# Shaping a helical minibinder against an LpdD-like domain

The target is an LpdD-like chaperone-like domain-containing protein from Paenibacillaceae, or possibly one domain of it. Its binding site is a set of strands and adjoining loops, where hydrophobic side chains mix with polar and charged ones.

Target sequence: MSSQKIDSKWSEAIRIRSIRMGVDVAFIVTGGKAHIGAAATAYWSEDGNVRVNALSLPGHREEELAAELATMASRSLRRTVAVVAGLHFEQPTKQDIEAIVAEARNKMKQVLNGESGTTE

The binder is a three-helix miniprotein of 68 residues.

Starting sequence: HSSRDYLDPNSPAFKRFARRLAEALSEAFGDELSPEEIEEMGRKVAQLLVQLLRAHGLDARLAEWMEN

Here is the predicted structure of the unmutated complex.
């Protein structure tokens, strides 16, 4: 059995909430202890590329996750997107961090499937 | 007078923006943080978003976010 650490608590612990910003959207990605550690914005430049900026307070891993999620959402929605990330878990292992990132990515995909203007 | 500087954290537009962010944060953290802590967090988030959008020259977009 290759996957003995199953952290299904990440699915329950990680939440994404959207906030309308005029015609654009912001996402607040939270999990664990109350915390905001990074934010990112992504937008479509004139040359057809998504550009992203990110800032973090102490940890660079939340910055990378925030940037990835903002890029994914901006590509999907074709809008300017902000992602605000607050993921604070005590003493996460490297495997925990990988699972947290994977779950955050999965939940963003789920949100975008509902936000991407589904057909009838 | 009507030309509020969204860069000013003391402006009414910025304060409304921060309060709106705090409301969303309250649903996530309301049982863990005091109302004052949530308001401070909302201001921090607002300041981060201001910094990020300005770094890309998206000031017009930022102004729309604060009004809508």
């Amino acid at each position: 059995m290759s996957s003995q650490k199953i952290d299904s608590k990440w699915s329950e612990a990680i939440r994404i909430r959207s906030i309308r910003m005029g015609v654009d959207v912001a996402f607040i990605v939270t999990g664990g202890k109350a915390h905001i550690g990074a934010a990112a914005t992504a937008y479509w430049s004139e040359d057809g590329n998504v550009r992203v900026n990110a800032l973090s307070l102490p940890g660079h891993r939340e910055e990378e996750l925030a940037a990835e999620l903002a890029t994914m959402a901006s590509r999907s929605l074709r809008r300017t997107v902000a992602v605000v990330a607050g993921l604070h878990f005590e003493q996460p292992t490297k495997q925990d961090i990988e699972a947290i990132v994977a779950e955050a990515r999965n939940k963003m995909k789920q949100v975008l499937n509902g936000e991407s203007g589904t057909t009838e | 007078h009507s030309s509020r500087d969204y860069l000013d954290p003391n402006s009414p537009a910025f304060k409304r923006f921060a309060r709106r962010l705090a409301e969303a944060l309250s649903e996530a953290f309301g049982d863990e943080l005091s109302p004052e802590e949530i308001e401070e967090m909302g201001r921090k988030v607002a300041q981060l978003l201001v910094q990020l959008l300005r770094a890309h020259g998206l000031d017009a977009r930022l102004a729309e976010w604060m009004e809508n």

Every structure and binding effect here is computed rather than measured. Each step modifies the current lead, the best design so far, and is compared with it. Residues belong to the binder unless marked as the target's.

## The end of helix 1 and its loop

We begin with F29L and N68Q. Phe29 rests on target Thr30, Ala34 and Ile36, while the terminal Asn68 grazes target Gly22. Predicted affinity is higher, and both changes enter the current lead. Leu29 keeps target Thr30 and Ala34, and Gln68 finds no stable partner. A smaller hydrophobe may fit more comfortably, but the contacts don't explain the gain.

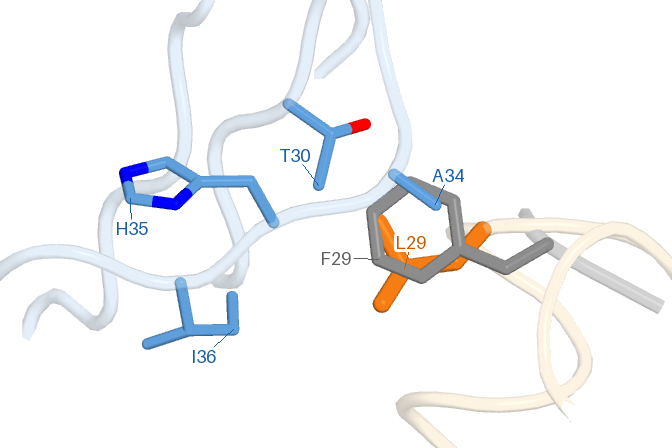
F29L beside target Thr30, Ala34 and Ile36, with the old side chain gray, the new one orange and target residues blue. The close-ups each come from a single predicted structure, whose polar contacts are dashed; a bond that most other predictions lack is treated as absent in the text.

Next come L33V, at a loop leucine lying against target Ala34, and L58Y, at another against target Tyr43. Predicted affinity is much lower. Tyr58 keeps its partner, but Val33 hardly reaches target Ala34, and Glu32 loses its hydrogen bond to that residue's backbone. The shorter side chain may loosen the loop.

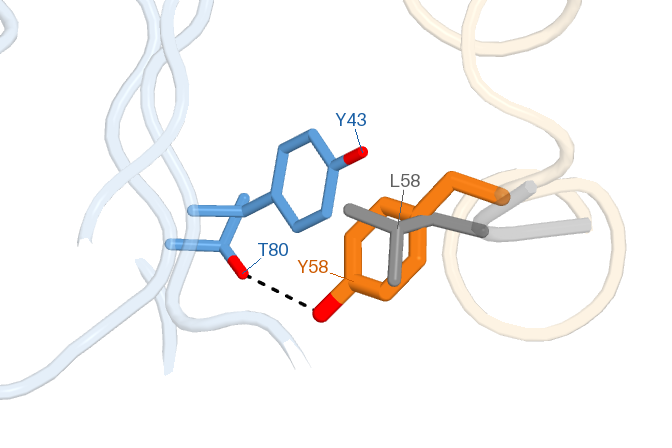
L58Y with target Tyr43 and Thr80.

L33E puts a charge on the same leucine, and R61F replaces an arginine salt-bridged to target Asp24. The pair gives far lower predicted affinity. Glu33 pairs with target Lys33, and Phe61 meets target Tyr43 and Thr80. These contacts apparently cannot repay the loss of the original salt bridge and of Glu32's hold on target Ala34.

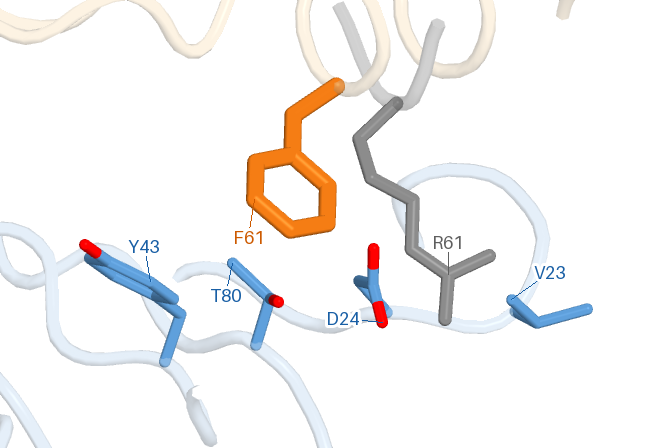
R61F among target Val23, Asp24, Tyr43 and Thr80.

## The helices across the strands

In helix 2, V45L enlarges a valine touching target Ile36 and Val84, and A55E replaces an alanine at the edge of target Asn53. Predicted affinity ends up much lower, although Glu55 hydrogen-bonds to that asparagine. Leu45 retains only target Val84, so its shape may suit this hydrophobic patch less well.

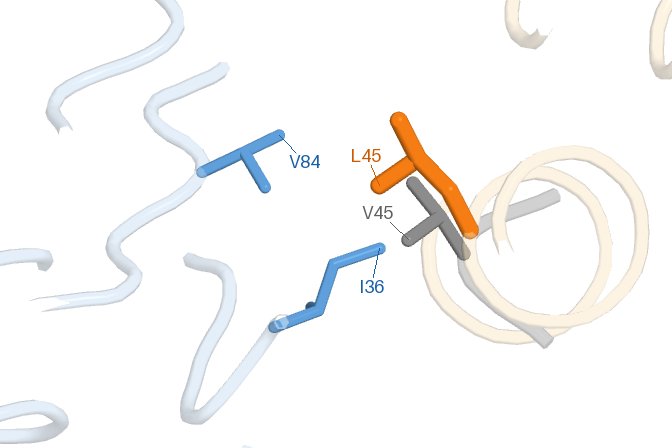
V45L beside target Ile36 and Val84.

F17Y adds a hydroxyl to the ring on target Met21, while L53V shortens the leucine on target Thr41. The result is far lower predicted affinity. Tyr17 stays in contact, but Val53 only brushes the threonine, and Trp65 loses target Ala82. Looser packing is a plausible cause.

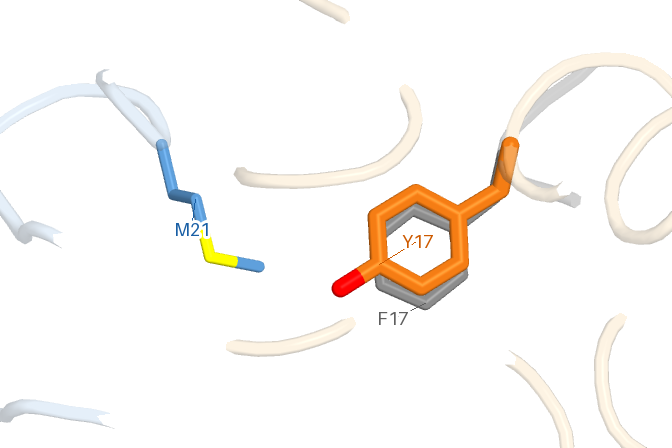
F17Y against target Met21.

A55K alters the alanine near target Asn53, and W65L removes a helix 3 tryptophan that covers target Met21, Asp24, Thr80 and Ala82 and hydrogen-bonds to the aspartate. Predicted affinity is much lower, and the binder cannot be placed reliably. Leucine has neither the indole's breadth nor its hydrogen-bond donor, which makes W65L a natural suspect, though the lysine may contribute.

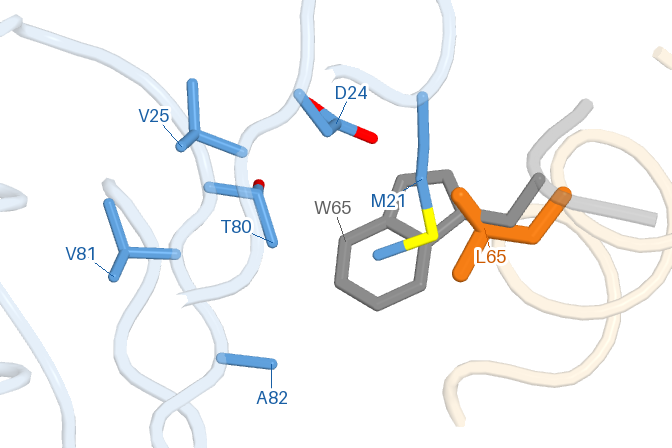
W65L with target Met21, Asp24, Thr80 and Ala82.

The following step pairs A28N, at an alanine on target Ile28, with H56K. His56 hydrogen-bonds to the backbone and side chain of target Thr41 and lies against target Tyr43, Arg51, Val52 and Asn53. Predicted affinity is essentially unchanged, so the current lead stays. Lys56 gives up the threonine bonds, while Asn28 bonds to target Thr30 and the backbone of target Arg15 and Ile28. Gain and loss may cancel.

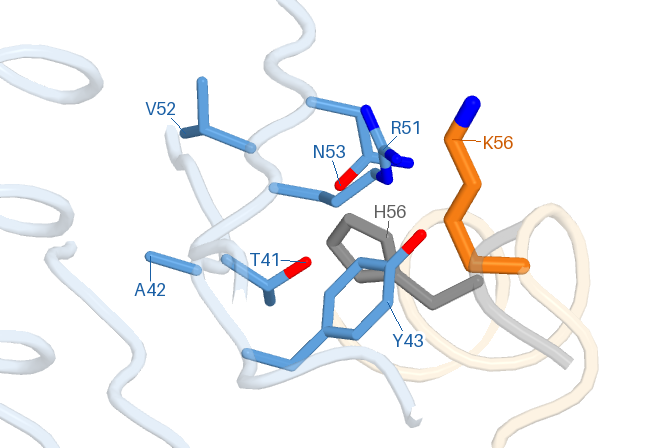
H56K near target Thr41, Tyr43 and Asn53.

L25K replaces the leucine on target Ile28 and Ile36, and L53F enlarges the one on target Thr41. This design has far lower predicted affinity. Lys25 leaves target Ile36 and bonds to the backbone of target His35, while Phe53 extends to target Thr80. Putting a charge among hydrophobic residues probably costs more than the bond returns.

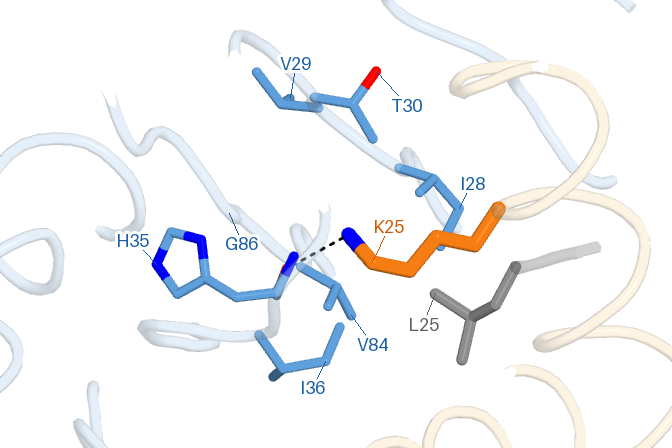
L25K among target Ile28, Thr30, His35 and Ile36.

V45Y and H56F put new rings at the valine on target Ile36 and Val84 and the histidine bonded to target Thr41. Predicted affinity is lower. Tyr45 keeps its partners and bonds to the backbone of target Gly37 and Ala85. Phe56 packs much as histidine does but cannot make the threonine bonds, which may explain the drop.

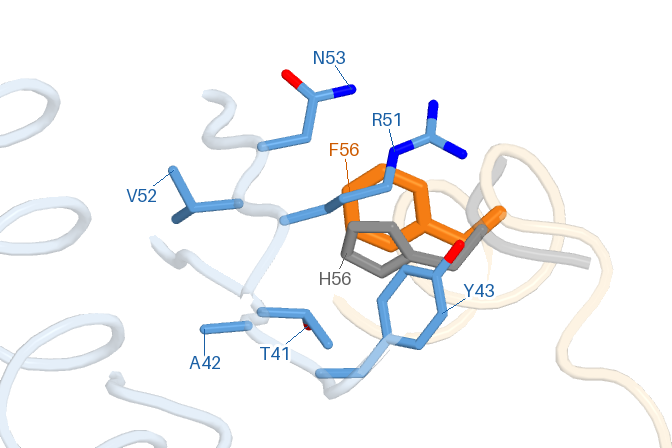
H56F with target Thr41, Tyr43, Arg51 and Asn53.

## Helix 1 and the neighboring loop

A24L enlarges the alanine facing target Ile19, and E27D shortens the glutamate salt-bridged to target Arg17. Here predicted affinity is lower. Leu24 finds no new partner, and Asp27 scarcely touches the arginine. The charge is preserved, but it seems to need glutamate's reach.

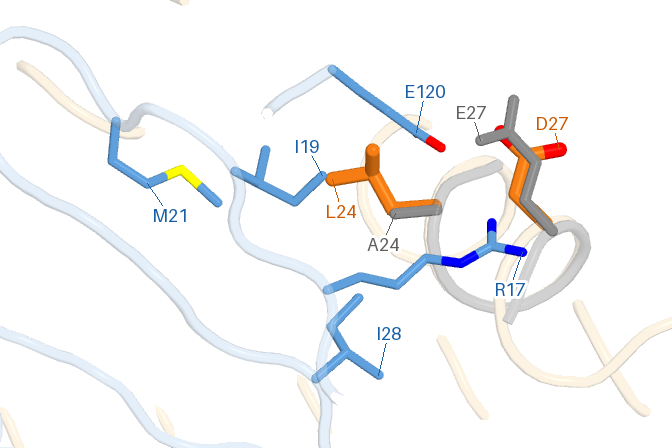
A24L and E27D near target Arg17 and Ile19.

L29H and L33F alter the leucines around target Ala34, the first of which also touches target Thr30. Together they yield much lower predicted affinity. His29 hydrogen-bonds to the threonine, and Phe33 spreads onto target Lys33. However, Arg20 and Glu32 lose their bonds to the target backbone, and Leu25 leaves target Ile36, suggesting that the rings shift the binder.

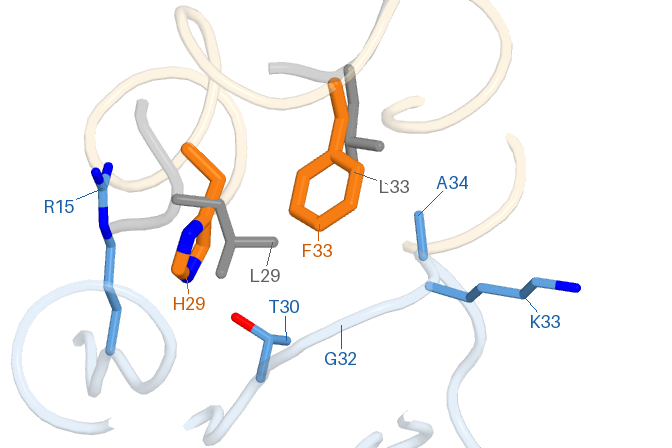
L29H and L33F by target Arg15, Thr30, Lys33 and Ala34, with the old binder laid onto the new pose.

A28V builds up the alanine on target Ile28, while E64A trims a glutamate with no lasting target contact. Predicted affinity comes out lower. Val28 now touches target Arg17 and Thr30 instead. Valine is less favorable in a helix than alanine, which may matter, but the contacts give no clear answer.

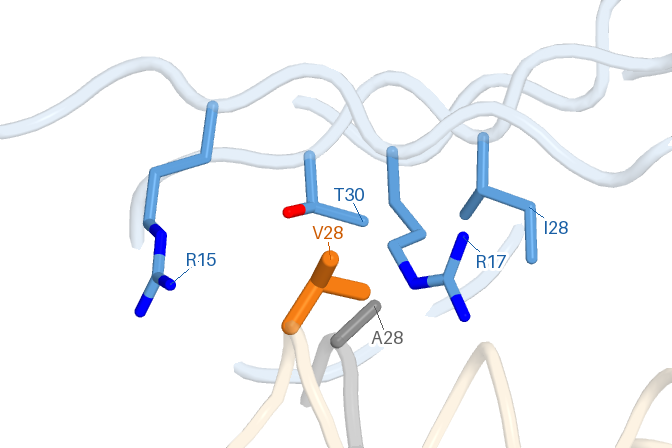
A28V among target Arg15, Arg17, Ile28 and Thr30.

A24V revisits the alanine on target Ile19, and A55D the one skirting target Asn53. Predicted affinity is far lower. Val24 keeps its partner and Asp55 has none, while the Glu27 salt bridge and His56's bond to the target backbone disappear. Both newcomers are poorer helix formers than alanine and may disturb their neighbors.

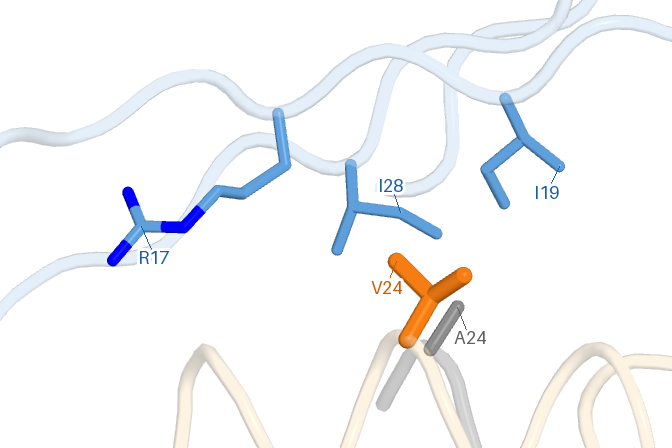
A24V with target Arg17, Ile19 and Ile28.

## Contacts around target Ala34, Ile36 and Thr41

E32W replaces the glutamate bonded to the backbone of target Ala34, and H56N the histidine bonded to target Thr41. The outcome is much lower predicted affinity. Trp32 rests on target Gly32 without the bond, Leu33 loses target Ala34, and Asn56 makes only glancing contacts, perhaps because it is too short. Two polar anchors are lost together.

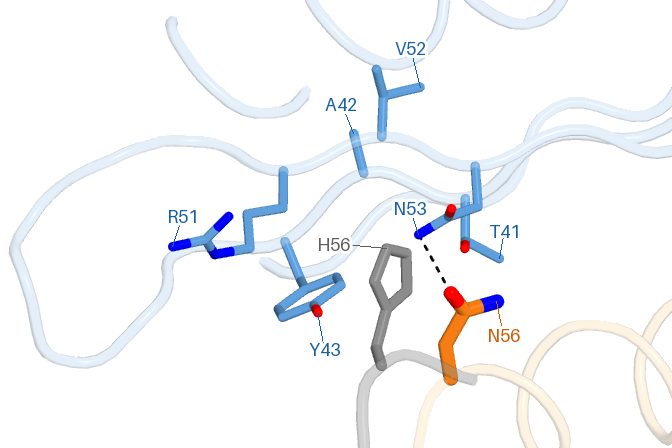
H56N near target Thr41, Tyr43 and Asn53.

L25Y and M41F make aromatics of two residues touching target Ile36, of which Leu25 also meets target Ile28. Predicted affinity is far lower. Tyr25 adds target Thr30 and Phe41 adds target Ala34 and His35, yet Glu32 loses its grip. The extra bulk may crowd the target's loop.

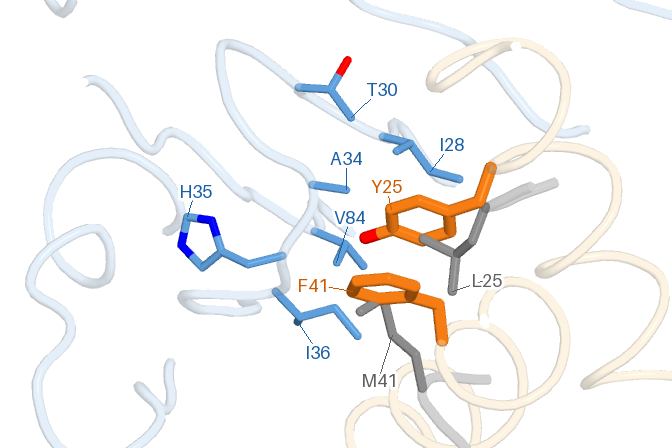
L25Y and M41F around target Ile28, Ala34, His35 and Ile36.

E27P removes the glutamate paired with target Arg17, and L33A cuts back the leucine on target Ala34. Predicted affinity is lower for this pair. Pro27 touches the arginine without a salt bridge, and Ala33 has no stable contact. Either loss could be responsible, as could proline straining the helix.

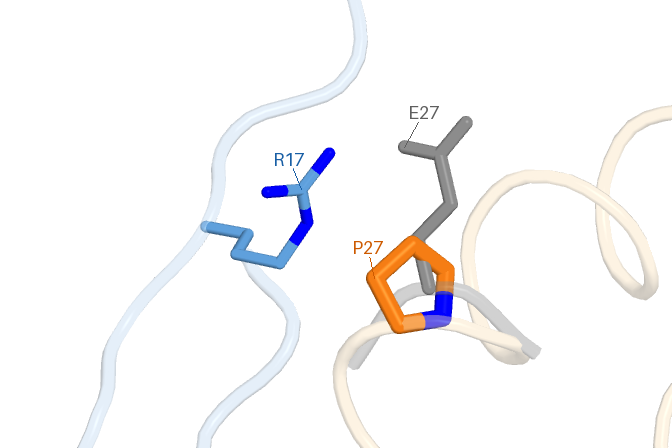
E27P beside target Arg17.

L33V returns at the leucine on target Ala34, now with M41E at the methionine on target Ile36. The combination has lower predicted affinity. Val33 keeps its contact this time, and Glu41 trades hydrophobic packing for a bond to the isoleucine's backbone. Glu32 again lets go of target Ala34, so a disturbed loop may be partly to blame.

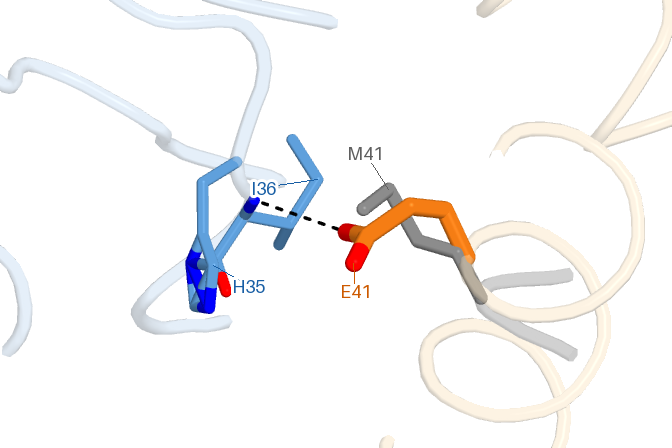
M41E with target His35 and Ile36.

E39I replaces a helix 2 glutamate with no persistent target contact, and H56Q the histidine bonded to target Thr41. Predicted affinity is higher, and this becomes the current lead. Gln56 keeps the bonds to the threonine's backbone and side chain, and lies against target Tyr43 and Asn53. Its amide seems to have the reach that asparagine lacks. Ile39 stays off the interface, but an indirect contribution cannot be excluded.

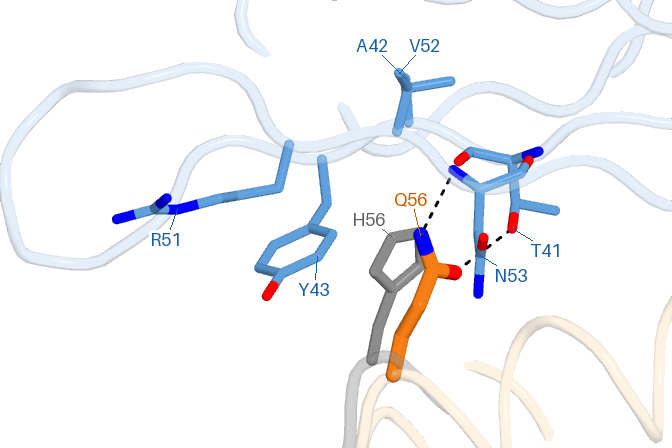
H56Q with target Thr41, Tyr43 and Asn53.

## What the target wants

The best design carries F29L, E39I, H56Q and N68Q. Its predicted affinity is higher than that of the starting design, and its interface is modelled with confidence.

Final sequence: HSSRDYLDPNSPAFKRFARRLAEALSEALGDELSPEEIIEMGRKVAQLLVQLLRAQGLDARLAEWMEQ

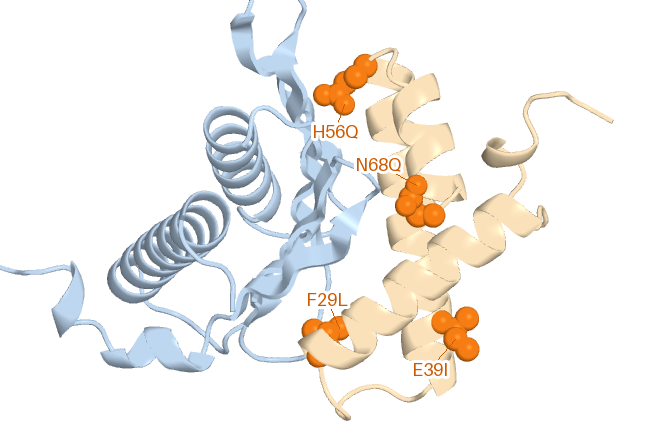
The final complex, with the target pale blue, the binder pale orange and side chains that differ from the start as orange spheres.

Because changes came in pairs, preferences at single positions remain inferences. The predictions favor moderately sized hydrophobes at Leu25, Leu29, Leu33, Met41 and Val45, over the target's Ile28, Ala34, Ile36 and Val84 region, with small alanines at positions 24, 28 and 55. Leu48, Leu52 and Leu53 cover the strands around target Thr41 and Leu55, though the first two were never varied. Phe17 and the broad ring of Trp65 hold target Met21.

Around this packing, the predictions favor Glu27 against target Arg17, Arg61 against target Asp24, and Glu32 on the backbone of target Ala34. Position 56 fares best with a polar side chain able to bond to target Thr41, such as glutamine.

They argue against charges or bulky rings near target Ile36, shortened anchors, and replacing Leu33, which always coincides with a weaker Glu32 contact. New contacts seldom improve predicted binding when established ones are lost.